Editing a minibinder against a peptidoglycan binding-like domain

The target was a peptidoglycan binding-like domain-containing protein from an unclassified Picosynechococcus.

Target sequence: MAPSTTLQYIEGDLMRGQSVRTLQARLNDFRLLDKPIQVDGVFGRETKLAVMSFQEKRGLKMDGIVGTETTKALSR

Starting binder sequence: SLALRMLDAVEEILRAKPSSYKSAKEYFEEQFPEQREFFDEILKSTASAAKYSDKFAKIDFSDPSNRQEIKDLADKLIVFFLRARNKARSQ

All structures and binding effects here were computed, and none was tested experimentally.

The first variant made the binder edits A3I, R83M and R85Y. A3 had only grazed the target and R85 had no stable partner, but R83, in helix 5, had formed a salt bridge with target E56 and a hydrogen bond with target S53. Predicted affinity fell. I3 settled against target L33, E46 and L49, while M83 still touched E56 without a charge to offer it. Losing that pairing may have outweighed the added packing.

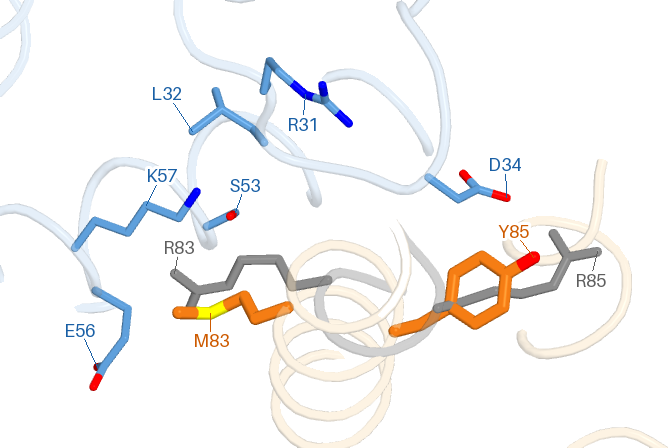
R83M and R85Y near target D34, S53 and E56, with old side chains gray, new ones orange and target residues blue. Throughout, dashed lines are the polar contacts of just the one model drawn; some don't hold up in repeat predictions, and the text doesn't count them.

Next came L2A, D8Q and R83V. L2 had brushed target D34, while D8 and R83 had paired with target R45 and E56, respectively. The modelled interface deteriorated. Q8 had no lasting contact, and the short valine hardly reached target L32 and S53. Binder D75 picked up target R45, apparently without making up for the missing salt bridges.

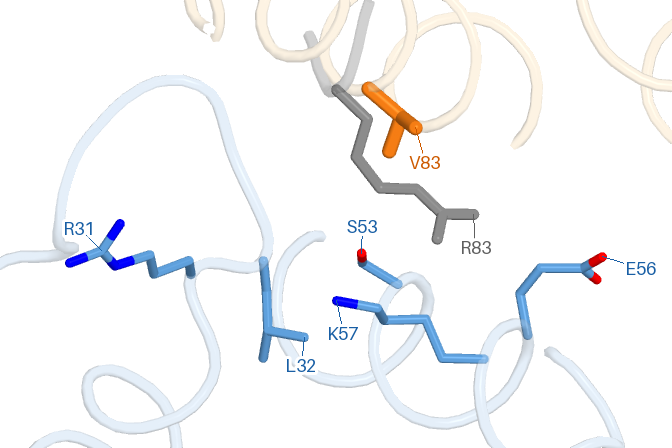
R83V beside target L32, S53 and E56.

L2Y, L7M, K76M and N86R changed the peripheral L2 along with residues that had lain against target R45 and L49 (L7), M52 and M62 (K76), and L33 and D34 (N86). This set lowered predicted affinity. The replacements kept the same partners and R86 added target R31, so the contacts offered no clear explanation.

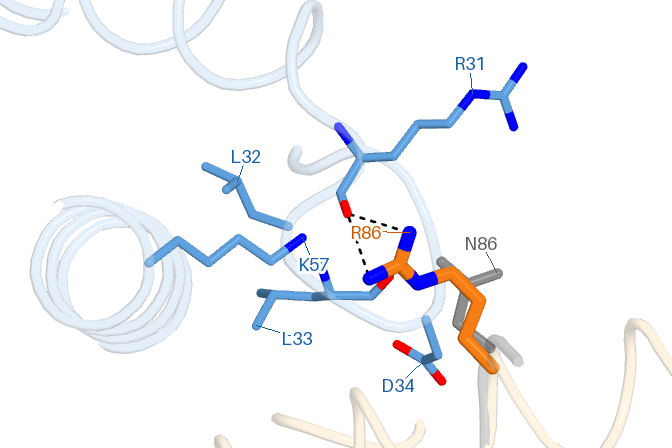
N86R with target R31, L33 and D34.

Another variant combined S1N, L2Y, I78Y and R83N. S1 had hydrogen-bonded to target E46, L2 and I78 had made only glancing contacts, and R83 had paired with target E56. Predicted affinity fell steeply. Y78 rested on target L49 and N83 hydrogen-bonded to target S53 and E56, but binder L7 and D8 lost their contacts. The bulky tyrosine may have displaced helix 1, compounding the lost charge at position 83.

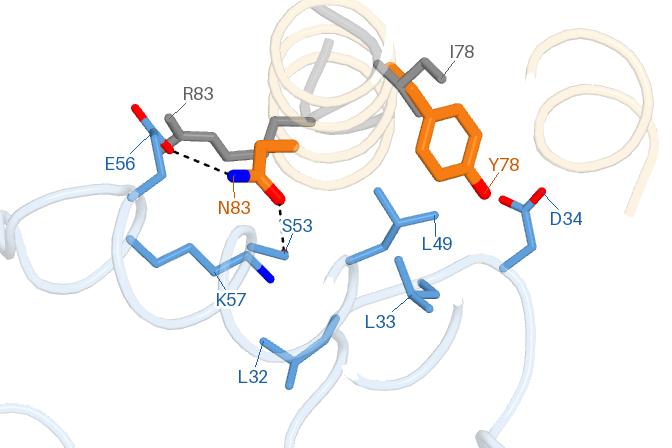
R83N and I78Y near target L49, S53 and E56, with the old binder overlaid on the new pose.

Y27F, S48E and L82F followed. Of the old residues, only L82 had much contact, lying against target L33 and D34. Predicted affinity was essentially unchanged, and the starting design remained the reference. F82 kept both partners, and the backbone of binder L2 and A3 gained hydrogen bonds to target D34. Losses at binder K76 and R83 may have offset those gains.

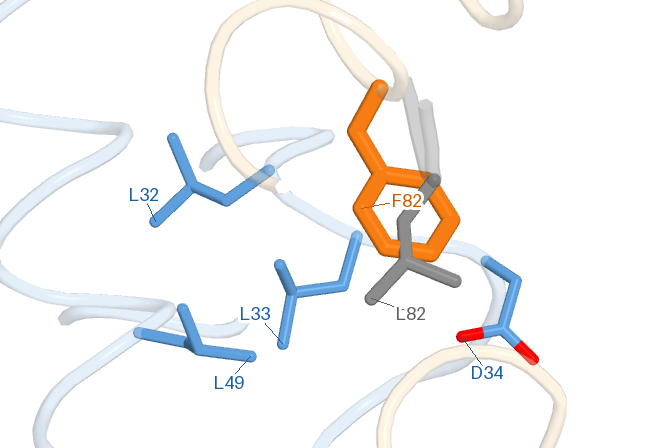
L82F against target L33 and D34.

L4D, L7D and R83Y replaced two helix 1 leucines, which had covered target E46, R45 and L49, and the arginine paired with target E56. The modelled interface deteriorated badly. D7 formed a salt bridge with target R45, but binder D8 lost its own, D4 faced the like charge of target E46, and Y83 only skimmed the surface. Repulsion, reduced nonpolar packing and the lost arginine probably all contributed.

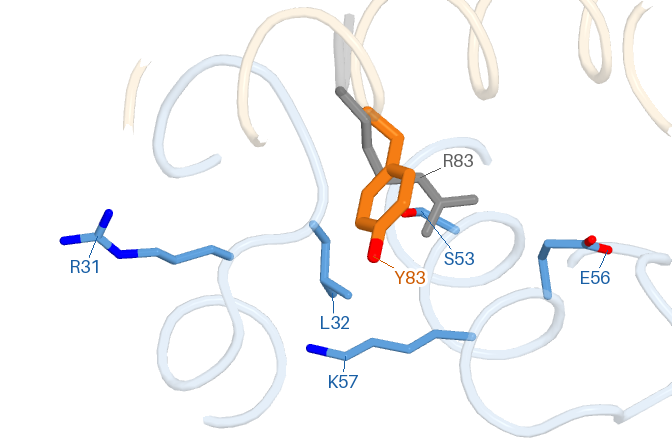
R83Y near target S53, E56 and K57.

The next edits were L7I, Q35L, V79I and L82A. Q35 had no stable contact, whereas L7 had touched target R45 and L49, V79 target L49, S53 and M62, and L82 target L33 and D34. A large fall in predicted affinity followed. I7 and A82 kept their neighbours, I79 traded target M62 for M52, and binder D8 lost its salt bridge. Extra bulk at 79 with less at 82 may have changed how the helix sat.

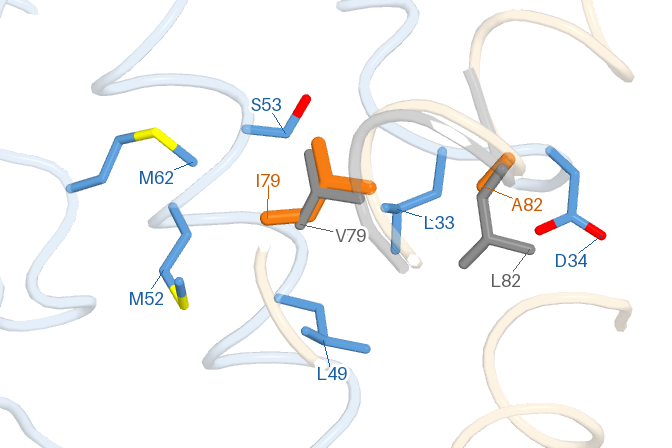
V79I and L82A among target L33, L49, M52 and M62.

A3K, L7Y, R83E and R89Y altered the lightly engaged A3 and residues that had contacted target R45 and L49 (L7), E56 (R83) and the D34 backbone (R89). Predicted affinity fell far below that of the reference. E83 found a salt bridge with target K57, but Y7 lost target L49, and neither K3 nor Y89 held a partner. Pairing with the lysine seemed insufficient to cover so many losses.

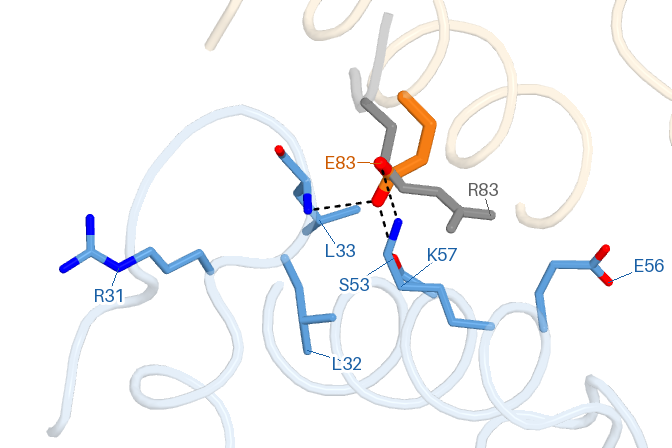
R83E beside target S53, E56 and K57.

S1R, S48V, D75N and F80L came together. S1 had bonded to target E46, S48 had grazed target E56, D75 had paired with target K48, and F80 had covered target E56 and M62. The modelled interface deteriorated severely. The binder could not be placed reliably, leaving no contacts from which to judge individual edits.

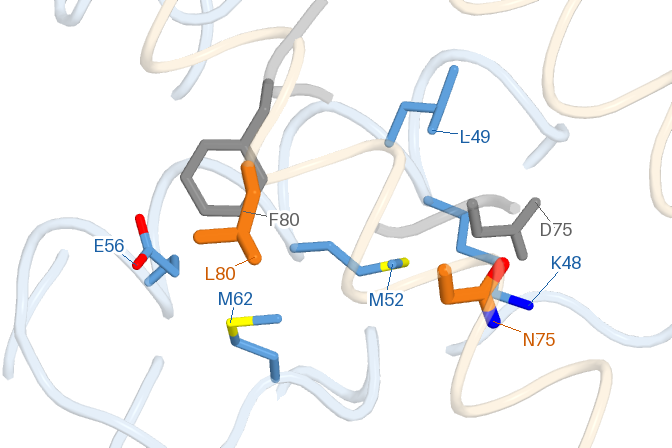
D75N and F80L with target K48, M52, E56 and M62.

In the variant with A3M, L4R and F80L, the old alanine had scarcely reached the target, L4 had leaned on target E46, and F80 on target E56 and M62. Here predicted affinity fell. M3 packed against target L33, E46 and L49, and R4 paired with E46. However, L80 no longer reached target M62, and binder S1 and D8 lost their polar contacts, which together may have cost more than was gained.

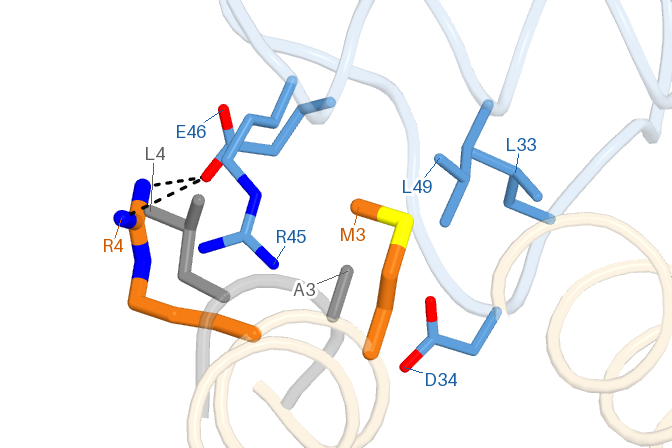
A3M and L4R near target L33, E46 and L49.

K71H, K76R, R85M and R89I all changed basic residues. K71 had paired with target E11, K76 had lain on target M52 and M62, R89 had bonded to the target D34 backbone, and R85 had been free. The result was a fall in predicted affinity. R76 preserved the packing, but the other three had no stable partners, suggesting that the polar contacts toward either end of helix 5 had been useful.

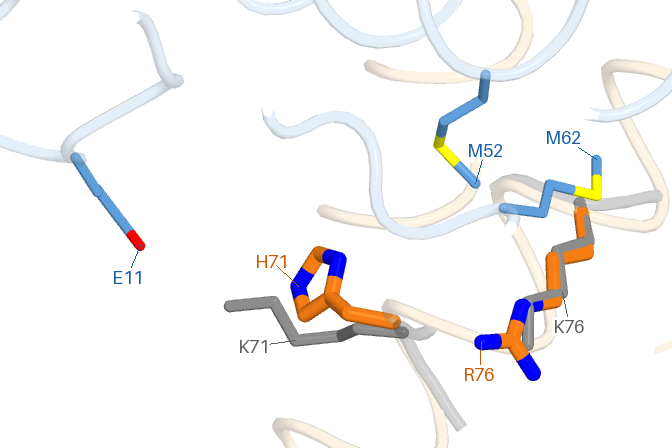
K76R and K71H with target E11, M52 and M62.

L4R, L82F and N86R were then combined. L4 had touched target E46, while L82 and N86 had shared target L33 and D34. The modelled interface improved, and this variant became the reference, carrying all three edits forward. F82 extended to target L49, and R86 bonded to the target L32 backbone and formed a salt bridge with target E56. R4 made a backbone hydrogen bond with target E46, though it sat near the positive R45. Each edit had appeared earlier without a gain, so the benefit probably depended on the accompanying edits.

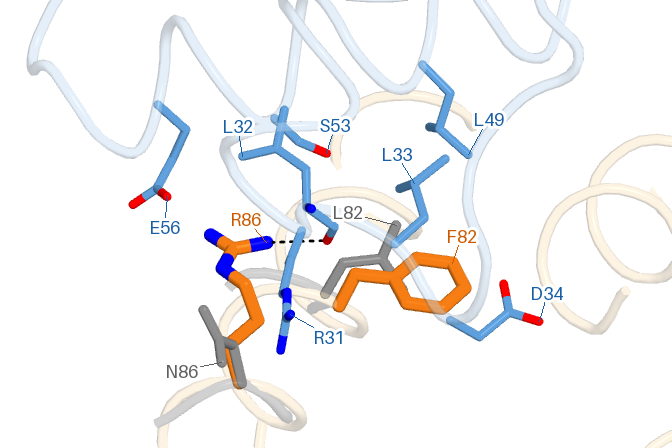
N86R and L82F near target L32, L49 and E56, with the old binder superimposed on the new pose.

On this reference came A3I, D75Q, V79L and R83Y. The A3 backbone had bonded to target D34, D75 and R83 had paired with target K48 and E56, and V79 had nestled among target M52, S53, E56 and M62. Predicted affinity fell sharply. No trustworthy binding arrangement emerged, so crowding at 79 and the lost charge at 83 remained only plausible causes.

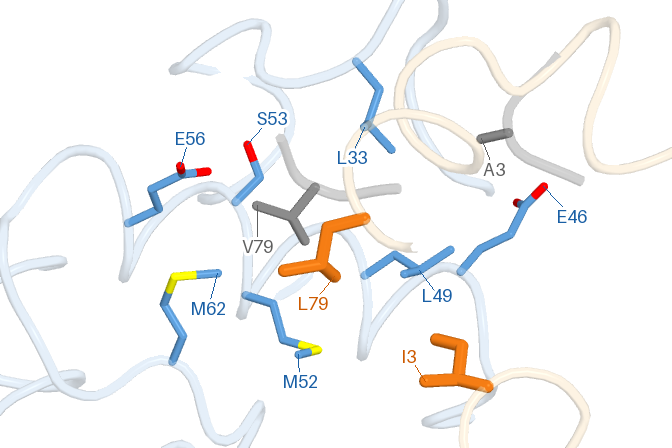
V79L and A3I with target L33, L49, M52 and S53.

A3M, Y52M, F56L and D75L were tried next. Binder A3 had bonded to target D34, binder Y52 had touched target M62, binder F56 had no stable contact, and D75 had paired with target K48. Predicted affinity rose, and all four edits passed into the new reference. M3 packed against target L33, E46 and L49, and L75 against target K48 and M52, while binder positions 52 and 56 held no partners. Binder R85 and R89 gained salt bridges to target D34. Broader nonpolar coverage and these new pairs likely outweighed the lost K48 bridge, though no edit was tested alone.

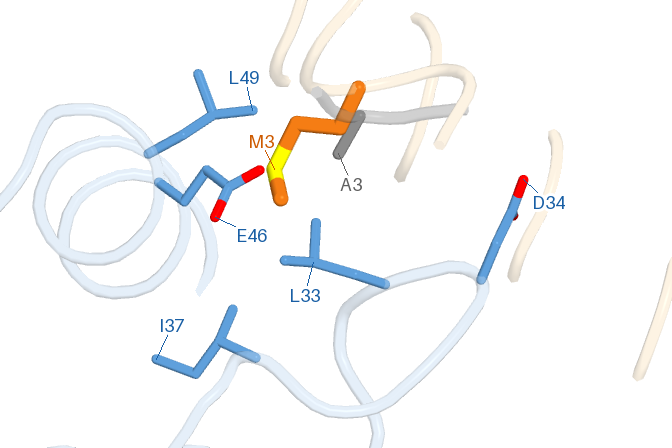
A3M among target L33, E46 and L49.

L2I, L7I and F82A changed a leucine that had brushed target D34, another that had rested on target R45 and E46, and the ring spanning target L33, D34 and L49. The modelled interface deteriorated greatly, and the binder had no dependable placement. Removing the ring was a plausible cause, but both variants with alanine at 82 also carried L7I, so the two effects could not be separated.

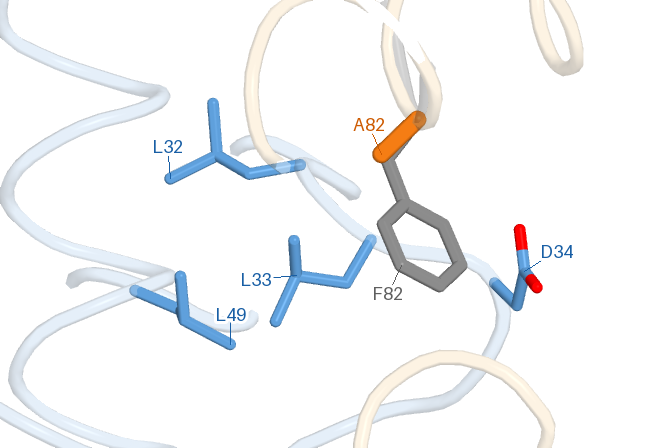
F82A beside target L33, D34 and L49.

S1D, R4K, K71N and R89D made the binder more negative. S1 had grazed the target, R4 had sat near target R45, and K71 and R89 had paired with target E11 and D34. Predicted affinity fell. N71 hydrogen-bonded to target R45, but D1, K4 and D89 held no partners, and binder D8, V79 and F80 each lost contact with a target neighbour. New salt bridges from binder R67 and D72 apparently did not compensate.

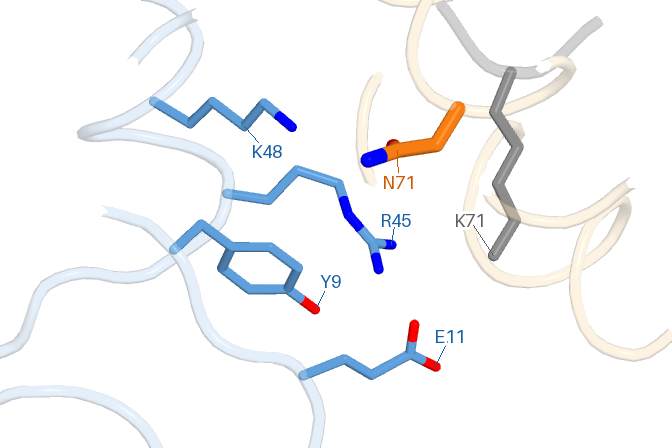
K71N near target E11, R45 and K48.

The best design overall carried A3M, L4R, Y52M, F56L, D75L, L82F and N86R. Its interface was modelled with confidence, and its predicted affinity was far above that of the start.

Final binder sequence: SLMRRMLDAVEEILRAKPSSYKSAKEYFEEQFPEQREFFDEILKSTASAAKMSDKLAKIDFSDPSNRQEIKDLALKLIVFFFRARRKARSQ

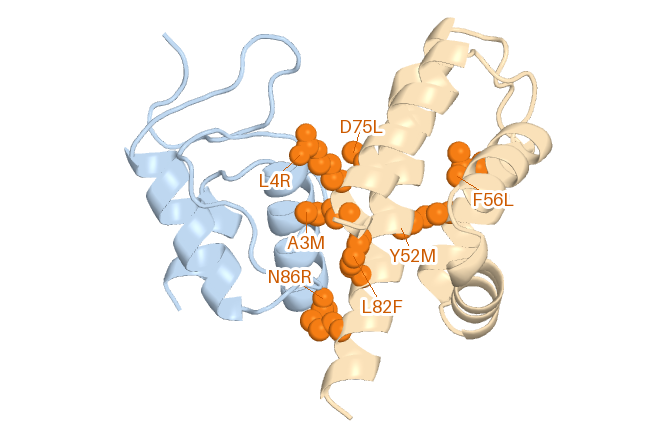
The whole final complex, with the target pale blue, the binder pale orange and side chains changed from the start as orange spheres.

For this target, the predictions favored a nonpolar centre built from binder helices 1 and 5. Methionine at 3 and phenylalanine at 82 covered target L33 and L49, leucine at 7 lay along target R45 and E46, and leucine at 75 met target K48 and M52. A compact valine at 79 and phenylalanine at 80 covered the area around target M62. Surrounding this centre, the favored design offered complementary charges: arginines at 83 and 86 for target E56, arginines at 85 and 89 for target D34, lysine at 71 for target E11, and aspartate at 8 for target R45.

The clearest thing to avoid was replacing binder R83, since predicted affinity fell in every variant that did so. The predictions also disfavored variants that replaced L7, enlarged V79, shrank F80, put alanine at 82, removed R89 or set an acid beside target E46. Because the edits always came in groups, each of these preferences remained an inference from combinations.